# Editing a nanobody against a Streptomyces DUF7683 protein

The target was a DUF7683 domain-containing protein from Streptomyces.

Target sequence: MSCLITSYRIDSDFPDGETDVSDLDVRVLADLIGVPTDRLVDVYRLEERHTAVLGPLTGIEFDLGTREYFLEAVAD

Starting nanobody, the binder, numbered sequentially along its chain: QVQLQESGGGLVQAGGSLRLSCAASGSLSSINAMGWYRQAPGKLRELVAAINNKGNTYYADSVKGRFTISRDNAKNTVYLQMNSLKAEDTAVYYCNALQIVPGKLYQYWGQGTQVTVSS

Structure prediction before any mutation:
């Protein structure tokens, strides 16, 4: 399982940051998204309810006022 | 490399309190968050609480109102104050730390400390 968090400035089609988060417990990510672990295989837009967990858990600074964030999950 | 050492586990009666500590050593300049997981026999490891460098916290629903995570950044130590303990809290508690370098997040684990809550 490989997981990436990508960020985009609002109104930009180009990413301005990527963090490989594959070391995180996939079960934590799947529960956060609301899918079974074997279904975590897509691109998910991160909303405030997600970043409220991921910010404390990871220390990633989320700024939803200026950026959009996506969890990009690929099955092995 | 980051090394984590837990302490403070033990046997306590239901309704009692324990305080766990986790001290980090090694390459500390980029540790962004620390937290606690637990694993009971025959169960999967679960996230209990986390705190980041800005002091933002997360708690699992099963421990909200009973457990408090805190961090002493000068000592690179995280604490878990566990009050109103229940038999269901019996588990090995693992400290973890998250280090972000450009492009990648790394996770480090301690060896675990046993918490046993007796009735």
């Amino acid at each position: 399982m490989s997981c990436l968090i990508t960020s985009y400035r609002i109104d930009s089609d180009f990413p301005d940051g990527e963090t490989d988060v594959s070391d995180l417990d996939v079960r934590v990510l799947a529960d956060l998204i609301g899918v079974p672990t074997d279904r975590l295989v897509d691109v998910y837009r991160l909303e405030e309810r997600h970043t409220a967990v991921l910010g404390p858990l990871t220390g990633i600074e989320f700024d939803l006022g200026t950026r959009e964030y996506f969890l990009e999950a690929v099955a092995d | 490399q980051v090394q984590l050492q837990e302490s403070g586990g033990g046997l306590v009666q239901a309704g009692g309190s324990l305080r766990l500590s986790c001290a980090a050593s090694g390459s500390l300049s980029s540790i962004n968050a620390m937290g606690w997981y637990r694993q009971a026999p025959g169960k999967l490891r679960e996230l209990v609480a986390a705190i980041n460098n800005k002091g933002n916290t997360y708690y699992a629903d099963s421990v909200k109102g009973r457990f408090t995570i805190s961090r002493d950044n000068a000592k690179n130590t995280v604490y878990l104050q566990m009050n109103s303990l229940k038999a269901e809290d019996t588990a090995v508690y693992y400290c973890n730390a998250l280090q972000i370098v450009p492009g990648k997040l790394y996770q480090y684990w301690g060896q675990g400390t046993q918490v046993t809550v007796s009735s």

All structures were computed, as was every verdict on whether an edit helped binding, hurt it or left it alone; nothing was measured.

## CDR2 and the target's helix

The first trial put lysine in place of the binder's Asn52 and methionine in place of Leu98, and the target was predicted to find this a far looser partner. Asn52 had hydrogen-bonded to the backbone of target Gly55 and rested against Pro56, while Leu98 had touched target Thr58. The variant had no reliable docked position. A long, charged lysine may be a poor substitute for a short amide so close to the target's backbone, though the edits were not separated here.

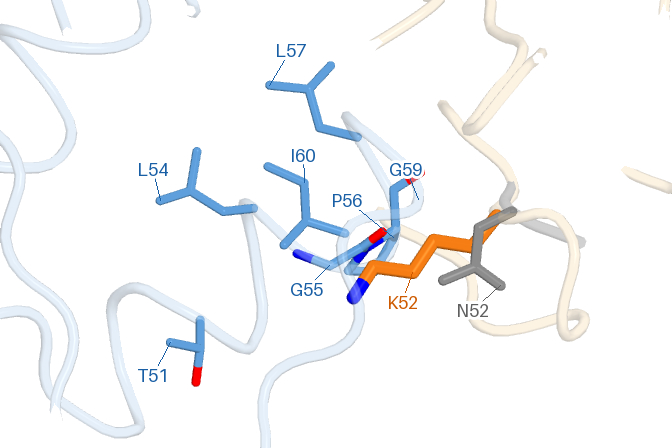
Lysine in place of Asn52, overlaid on the earlier pose near target Gly55 and Pro56, with the old side chain gray, the new one orange and target residues blue. The close-ups each come from a single predicted structure, whose polar contacts are dashed; the text goes by what most predictions agree on, which may be fewer bonds.

Trial 2 used leucine in place of Ala50, phenylalanine in place of Tyr58 and phenylalanine in place of Leu98. The model suggested that these greatly hindered recognition, and no convincing complex emerged. Ala50 had sat against target Leu57, and the binder's Tyr58 against target Val53 and Pro56. Extra bulk at positions 50 and 98 could have crowded the helix, but the lost tyrosine hydroxyl could also have mattered.

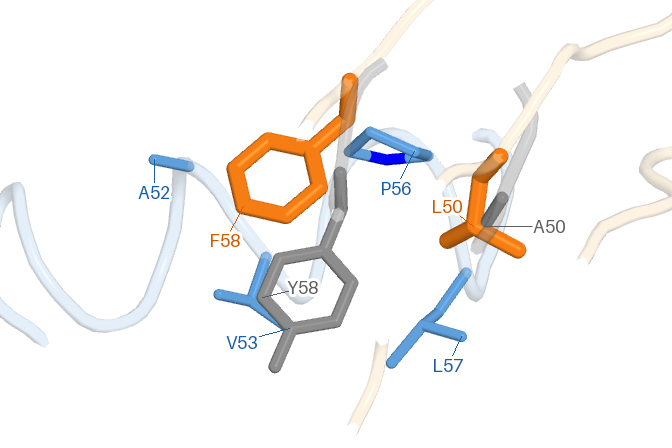
Phenylalanine in place of Tyr58 and leucine in place of Ala50, beside target Val53, Pro56 and Leu57.

With glycine in place of Lys54, aspartate in place of Asn56 and valine in place of Gln99, trial 3 was expected to strengthen binding. The contacts did not explain why. The binder gave up the salt bridge from Lys54 to target Glu61, along with Asn32's contact with target Gly59. Position 56 still only grazed target Pro56, and position 99 had no lasting contact either way. The salt bridge was evidently dispensable in this combination, and all three edits were carried forward.

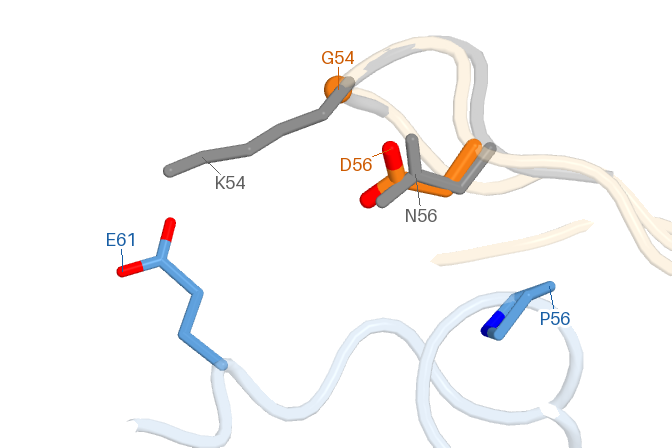
Glycine in place of Lys54 and aspartate in place of Asn56, with target Pro56 and Glu61.

## The CDR loops around target Thr58 and Ile60

Relative to the best design so far, leucine in place of Asn52 and serine in place of Ile100 made the predicted interaction much weaker in trial 4. The model could not place this binder with confidence. Leucine cannot make Asn52's side-chain hydrogen bond to target Gly55, and serine offers little of the greasy surface that Ile100 had laid against target Ile60. Either loss might have been responsible.

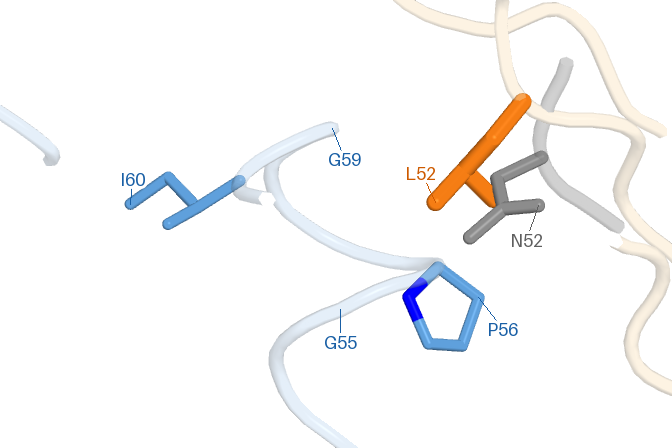
Leucine in place of Asn52, near target Gly55 and Pro56.

Trial 5 combined leucine in place of Ala33, tryptophan in place of Asn52 and arginine in place of Leu98, giving a far looser predicted partner with no dependable pose. Ala33 and Leu98 had both touched target Thr58, and Asn52 had held the backbone of target Gly55. Every new side chain was larger, so crowding was a plausible cause.

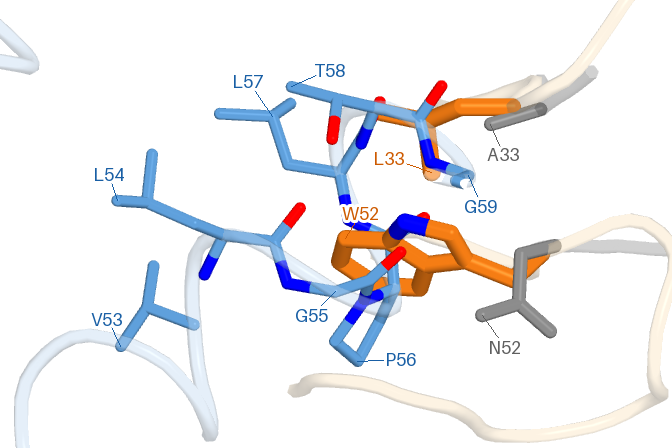
Tryptophan in place of Asn52 and leucine in place of Ala33, overlaid on the earlier pose beside target Gly55, Pro56 and Thr58.

In trial 6, the model suggested that leucine in place of Asn32, glycine in place of Ala33 and tyrosine in place of Ile51 severely hindered recognition. Again the docking was uncertain. Asn32 and Ile51 had only skimmed the target, whereas Ala33 had pressed its methyl group against target Thr58. Glycine removed that group, although the other edits might equally have disturbed the binder's loops.

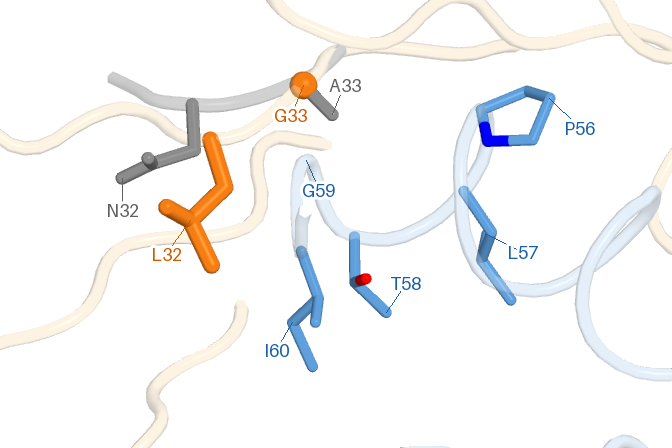
Glycine in place of Ala33 and leucine in place of Asn32, overlaid on the earlier pose near target Thr58 and Gly59.

When trial 7 applied leucine in place of Asn32 and valine in place of Ile100, the computed binding weakened sharply and no trustworthy complex remained. Valine is just one carbon smaller than the isoleucine that had reached target Ile60, and Asn32 had merely brushed target Thr58 and Gly59. Those contacts hardly accounted for so large an effect.

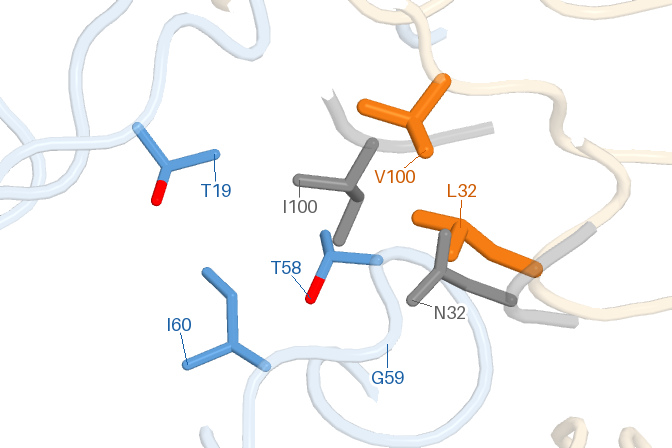
Valine in place of Ile100 and leucine in place of Asn32, near target Thr58, Gly59 and Ile60.

## CDR3 between the target's strand and helix

Trial 8 made a single edit, methionine in place of Leu98, and the predicted interaction became stronger. Leucine had touched only target Thr58, while methionine also reached target Leu24 and Leu57. Its flexible, unbranched chain probably fitted this nonpolar patch more comfortably. The edit was kept, and it pointed to lysine at position 52 as the likely trouble in the first trial.

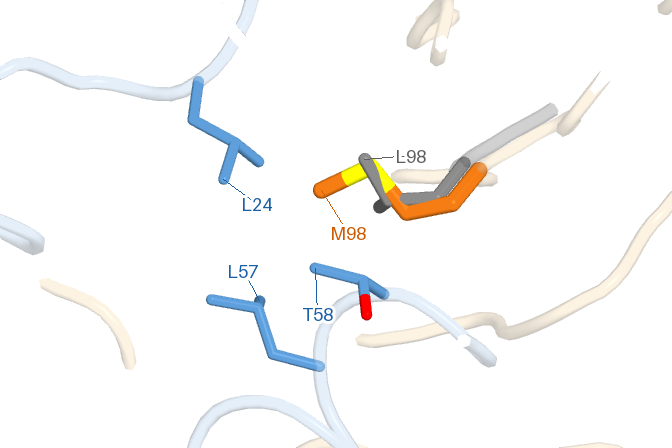
Methionine in place of Leu98, among target Leu24, Leu57 and Thr58.

With leucine in place of Asn32 and isoleucine in place of Leu105, trial 9 was predicted to be a much looser partner. Position 32 touched target Gly59 before and after. Position 105 kept its backbone hydrogen bond to target Asp20, but its side chain left target Val21, Leu24 and Thr58 for Thr19 and Ile60. The binder's Ile100 lost target Ile60 and Ala50 lost target Pro56, although Asp56 and Gln107 gained packing. Isoleucine branches closer to the backbone, which may have redirected CDR3, but the edit was not tested alone.

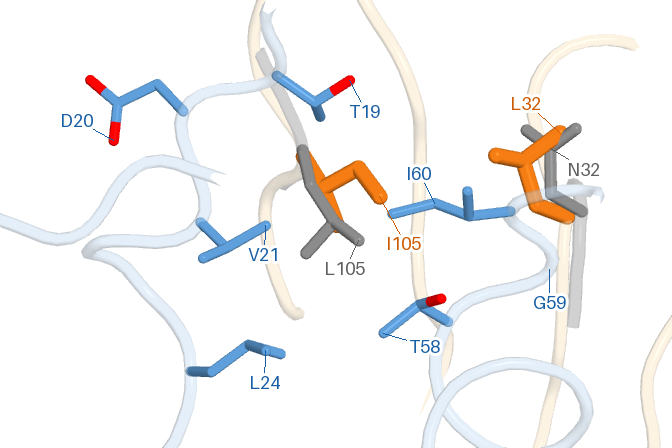
Isoleucine in place of Leu105 and leucine in place of Asn32, with target Thr19, Val21, Leu24, Thr58, Gly59 and Ile60.

Trial 10 put glycine in place of Met98 and arginine in place of Pro102, and the model suggested that this enhanced recognition. Methionine's contacts with target Leu24, Leu57 and Thr58 disappeared, neither new residue held onto the target, and the binder's Ile100 moved from target Ile60 to Thr19. The contacts offered no clear explanation. Perhaps both edits let CDR3 settle differently; methionine and glycine also both lack the branching of the original leucine. The pair was carried forward.

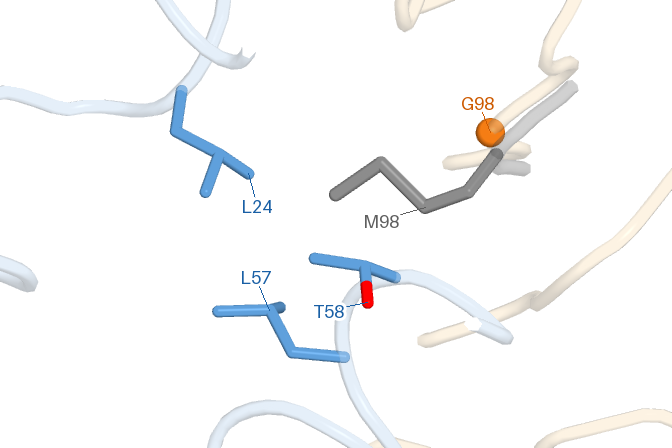
Glycine in place of Met98, beside target Leu24, Leu57 and Thr58.

## Contacts with target Pro56 and Asp20

When leucine in place of Asn32, glutamine in place of Ala33 and threonine in place of Asn52 were applied in trial 11, expected binding fell steeply. No well-defined pose was found. Glutamine needs much more room than Ala33 had occupied against target Thr58, and threonine may have been too short for Asn52's hydrogen bond to target Gly55.

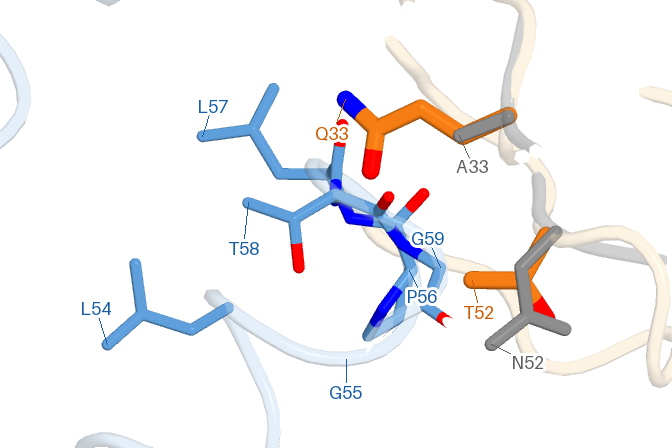
Threonine in place of Asn52 and glutamine in place of Ala33, overlaid on the earlier pose near target Gly55, Pro56 and Thr58.

Relative to the best design so far, trial 12's serine in place of Thr57, leucine in place of Tyr58 and isoleucine in place of Leu105 made the modelled interaction far weaker. The binder's position 57 stayed marginal, and its Leu58 still met target Val53 and Pro56. Ile105 kept the backbone bond to target Asp20 but traded target Leu24 for Thr19. Elsewhere, the binder's Leu47, Ala50 and Ile100 lost target Val28, Pro56 and Thr19, respectively. Both Ile105 variants had now let go of target Leu24, hinting that leucine's shape mattered.

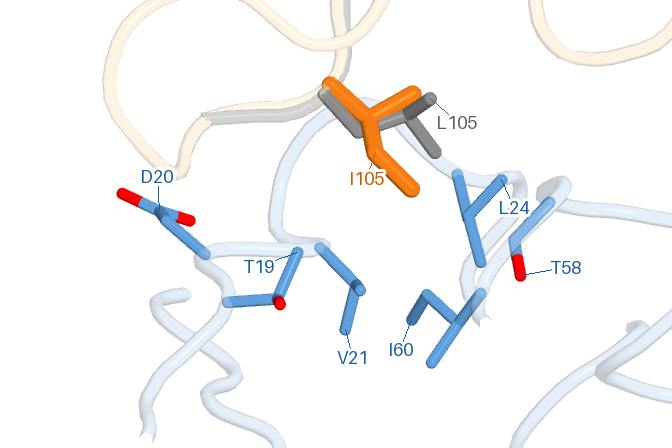
Isoleucine in place of Leu105, with target Thr19, Asp20, Val21, Leu24 and Thr58.

In trial 13, arginine in place of Lys104 left the binder an essentially unchanged partner in the prediction. Both long, positively charged side chains lay against target Asp20, so the swap probably preserved what this acidic spot needed. Lysine stayed.

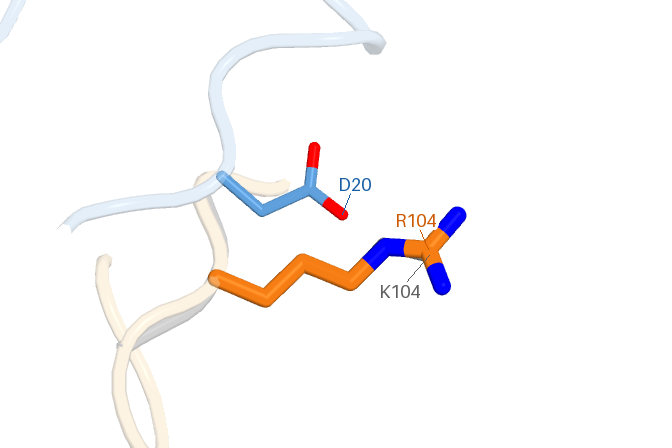
Arginine in place of Lys104, next to target Asp20.

## The binder's face against target Gly55 to Thr58

Trial 14 brought methionine in place of Ala33, leucine in place of Ile51 and phenylalanine in place of Ile100, which the model suggested greatly hindered recognition. Met33 added target Leu57 to its contact with Thr58, Phe100 added target Ile60 to Thr19, and position 51 stayed peripheral. However, Ala50 lost target Leu57 and Leu105 lost target Val21. The larger side chains may have won their contacts by displacing their neighbors.

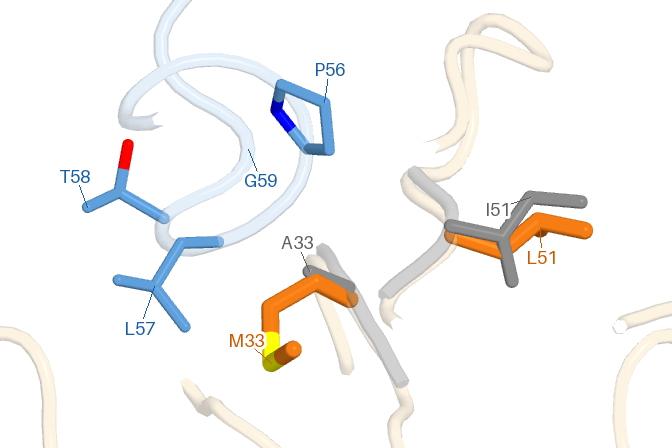
Methionine in place of Ala33 and leucine in place of Ile51, near target Pro56, Leu57 and Thr58.

With threonine in place of Asn52 as its only edit, trial 15 was expected to bind far more weakly. Threonine still touched target Pro56, but the hydrogen bond and packing with target Gly55 were gone. Ala33 lost target Thr58, Ala50 lost target Leu57, and the binder's Arg45 came close to the like-charged target Arg27. Asparagine's amide therefore seemed to position this whole face, consistent with the poor predictions for variants carrying lysine, leucine or tryptophan there.

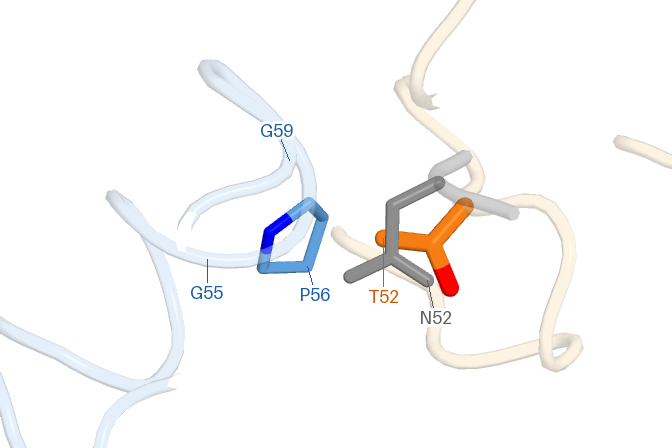
Threonine in place of Asn52, near target Gly55 and Pro56.

Compared with the best design so far, arginine in place of Ala50 made the predicted interaction much weaker in trial 16, leaving no credible docked structure. Alanine had nestled against target Pro56 and Leu57. That nonpolar spot probably had neither room for arginine nor a partner for its charge.

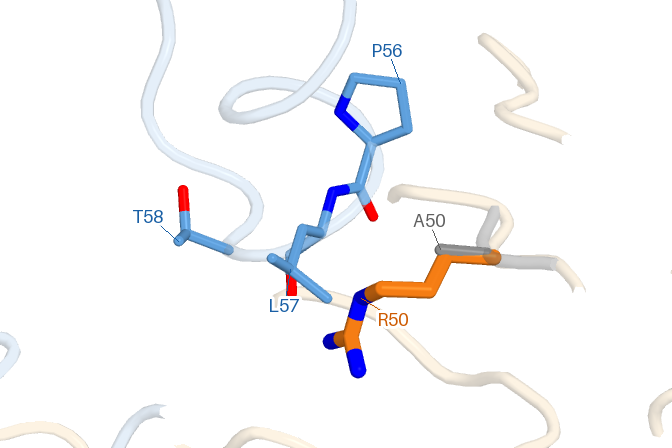
Arginine in place of Ala50, overlaid on the earlier pose beside target Pro56, Leu57 and Thr58.

Trial 17 put phenylalanine in place of Ala50 and glycine in place of Leu105, and the target was predicted to find it a far looser partner. The model settled on no firm pose. Phenylalanine added bulk where alanine had met target Pro56 and Leu57, while glycine removed the side chain that had covered target Val21, Leu24 and Thr58. Either could have been enough.

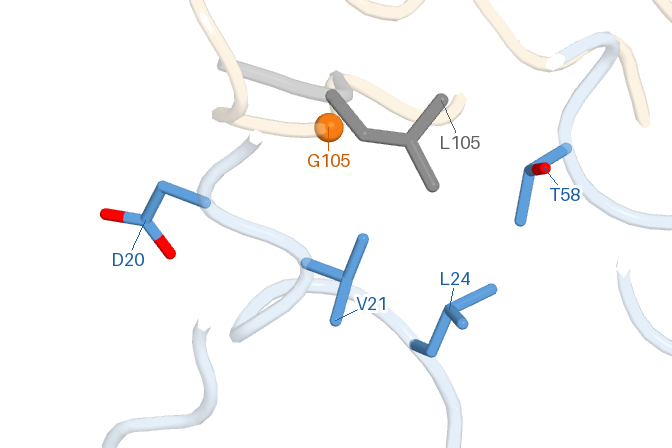
Glycine in place of Leu105, overlaid on the earlier pose near target Asp20, Val21, Leu24 and Thr58.

## The whole interface

The best design overall came from trial 10 and carried Gly54, Asp56, Gly98, Val99 and Arg102. It had a confidently modelled interface and was predicted to bind far better than the start, although none of those residues made steady contact with the target.

Final sequence: QVQLQESGGGLVQAGGSLRLSCAASGSLSSINAMGWYRQAPGKLRELVAAINNGGDTYYADSVKGRFTISRDNAKNTVYLQMNSLKAEDTAVYYCNAGVIVRGKLYQYWGQGTQVTVSS

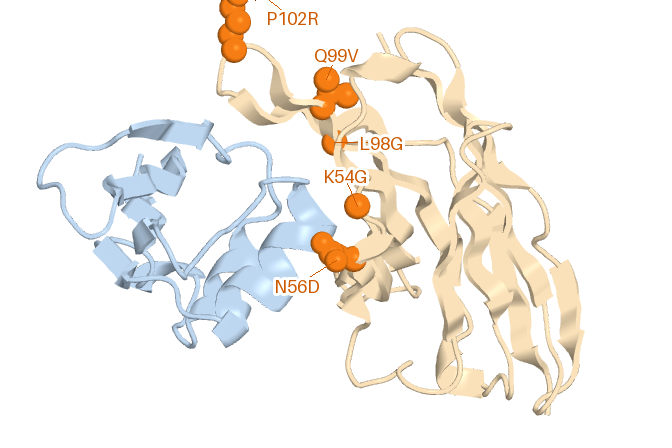
The final complex, with the target pale blue, the binder pale orange and side chains that differ from the start as orange spheres.

## What this target wants from a binder

Along the target's helix, the predictions favored asparagine at binder position 52, hydrogen-bonded to the backbone of target Gly55, and small alanines at positions 50 and 33, against target Pro56, Leu57 and Thr58. Single edits supported Asn52 and Ala50; the case for Ala33 rested on combinations. The binder's Tyr58 covered target Val53 and Pro56, while framework Leu44 met target Arg27 and Leu47 met target Val28 and Leu57.

In CDR3, the favored design made backbone hydrogen bonds from Gly103 and Leu105 to target Asp20, and from Gln107 to target Asp23. Leucine at 105 lay on target Val21, Leu24 and Thr58, isoleucine at 100 met target Thr19, and either lysine or arginine suited position 104. Position 98 did well with methionine, or with glycine alongside Arg102.

The predictions argued against replacing Asn52 or enlarging Ala50. Less certainly, because the edits came in groups, they disfavored changing Ala33, Tyr58, Ile100 or Leu105, or putting leucine at position 32. They favored keeping this close-fitting core and varying the loop positions around it.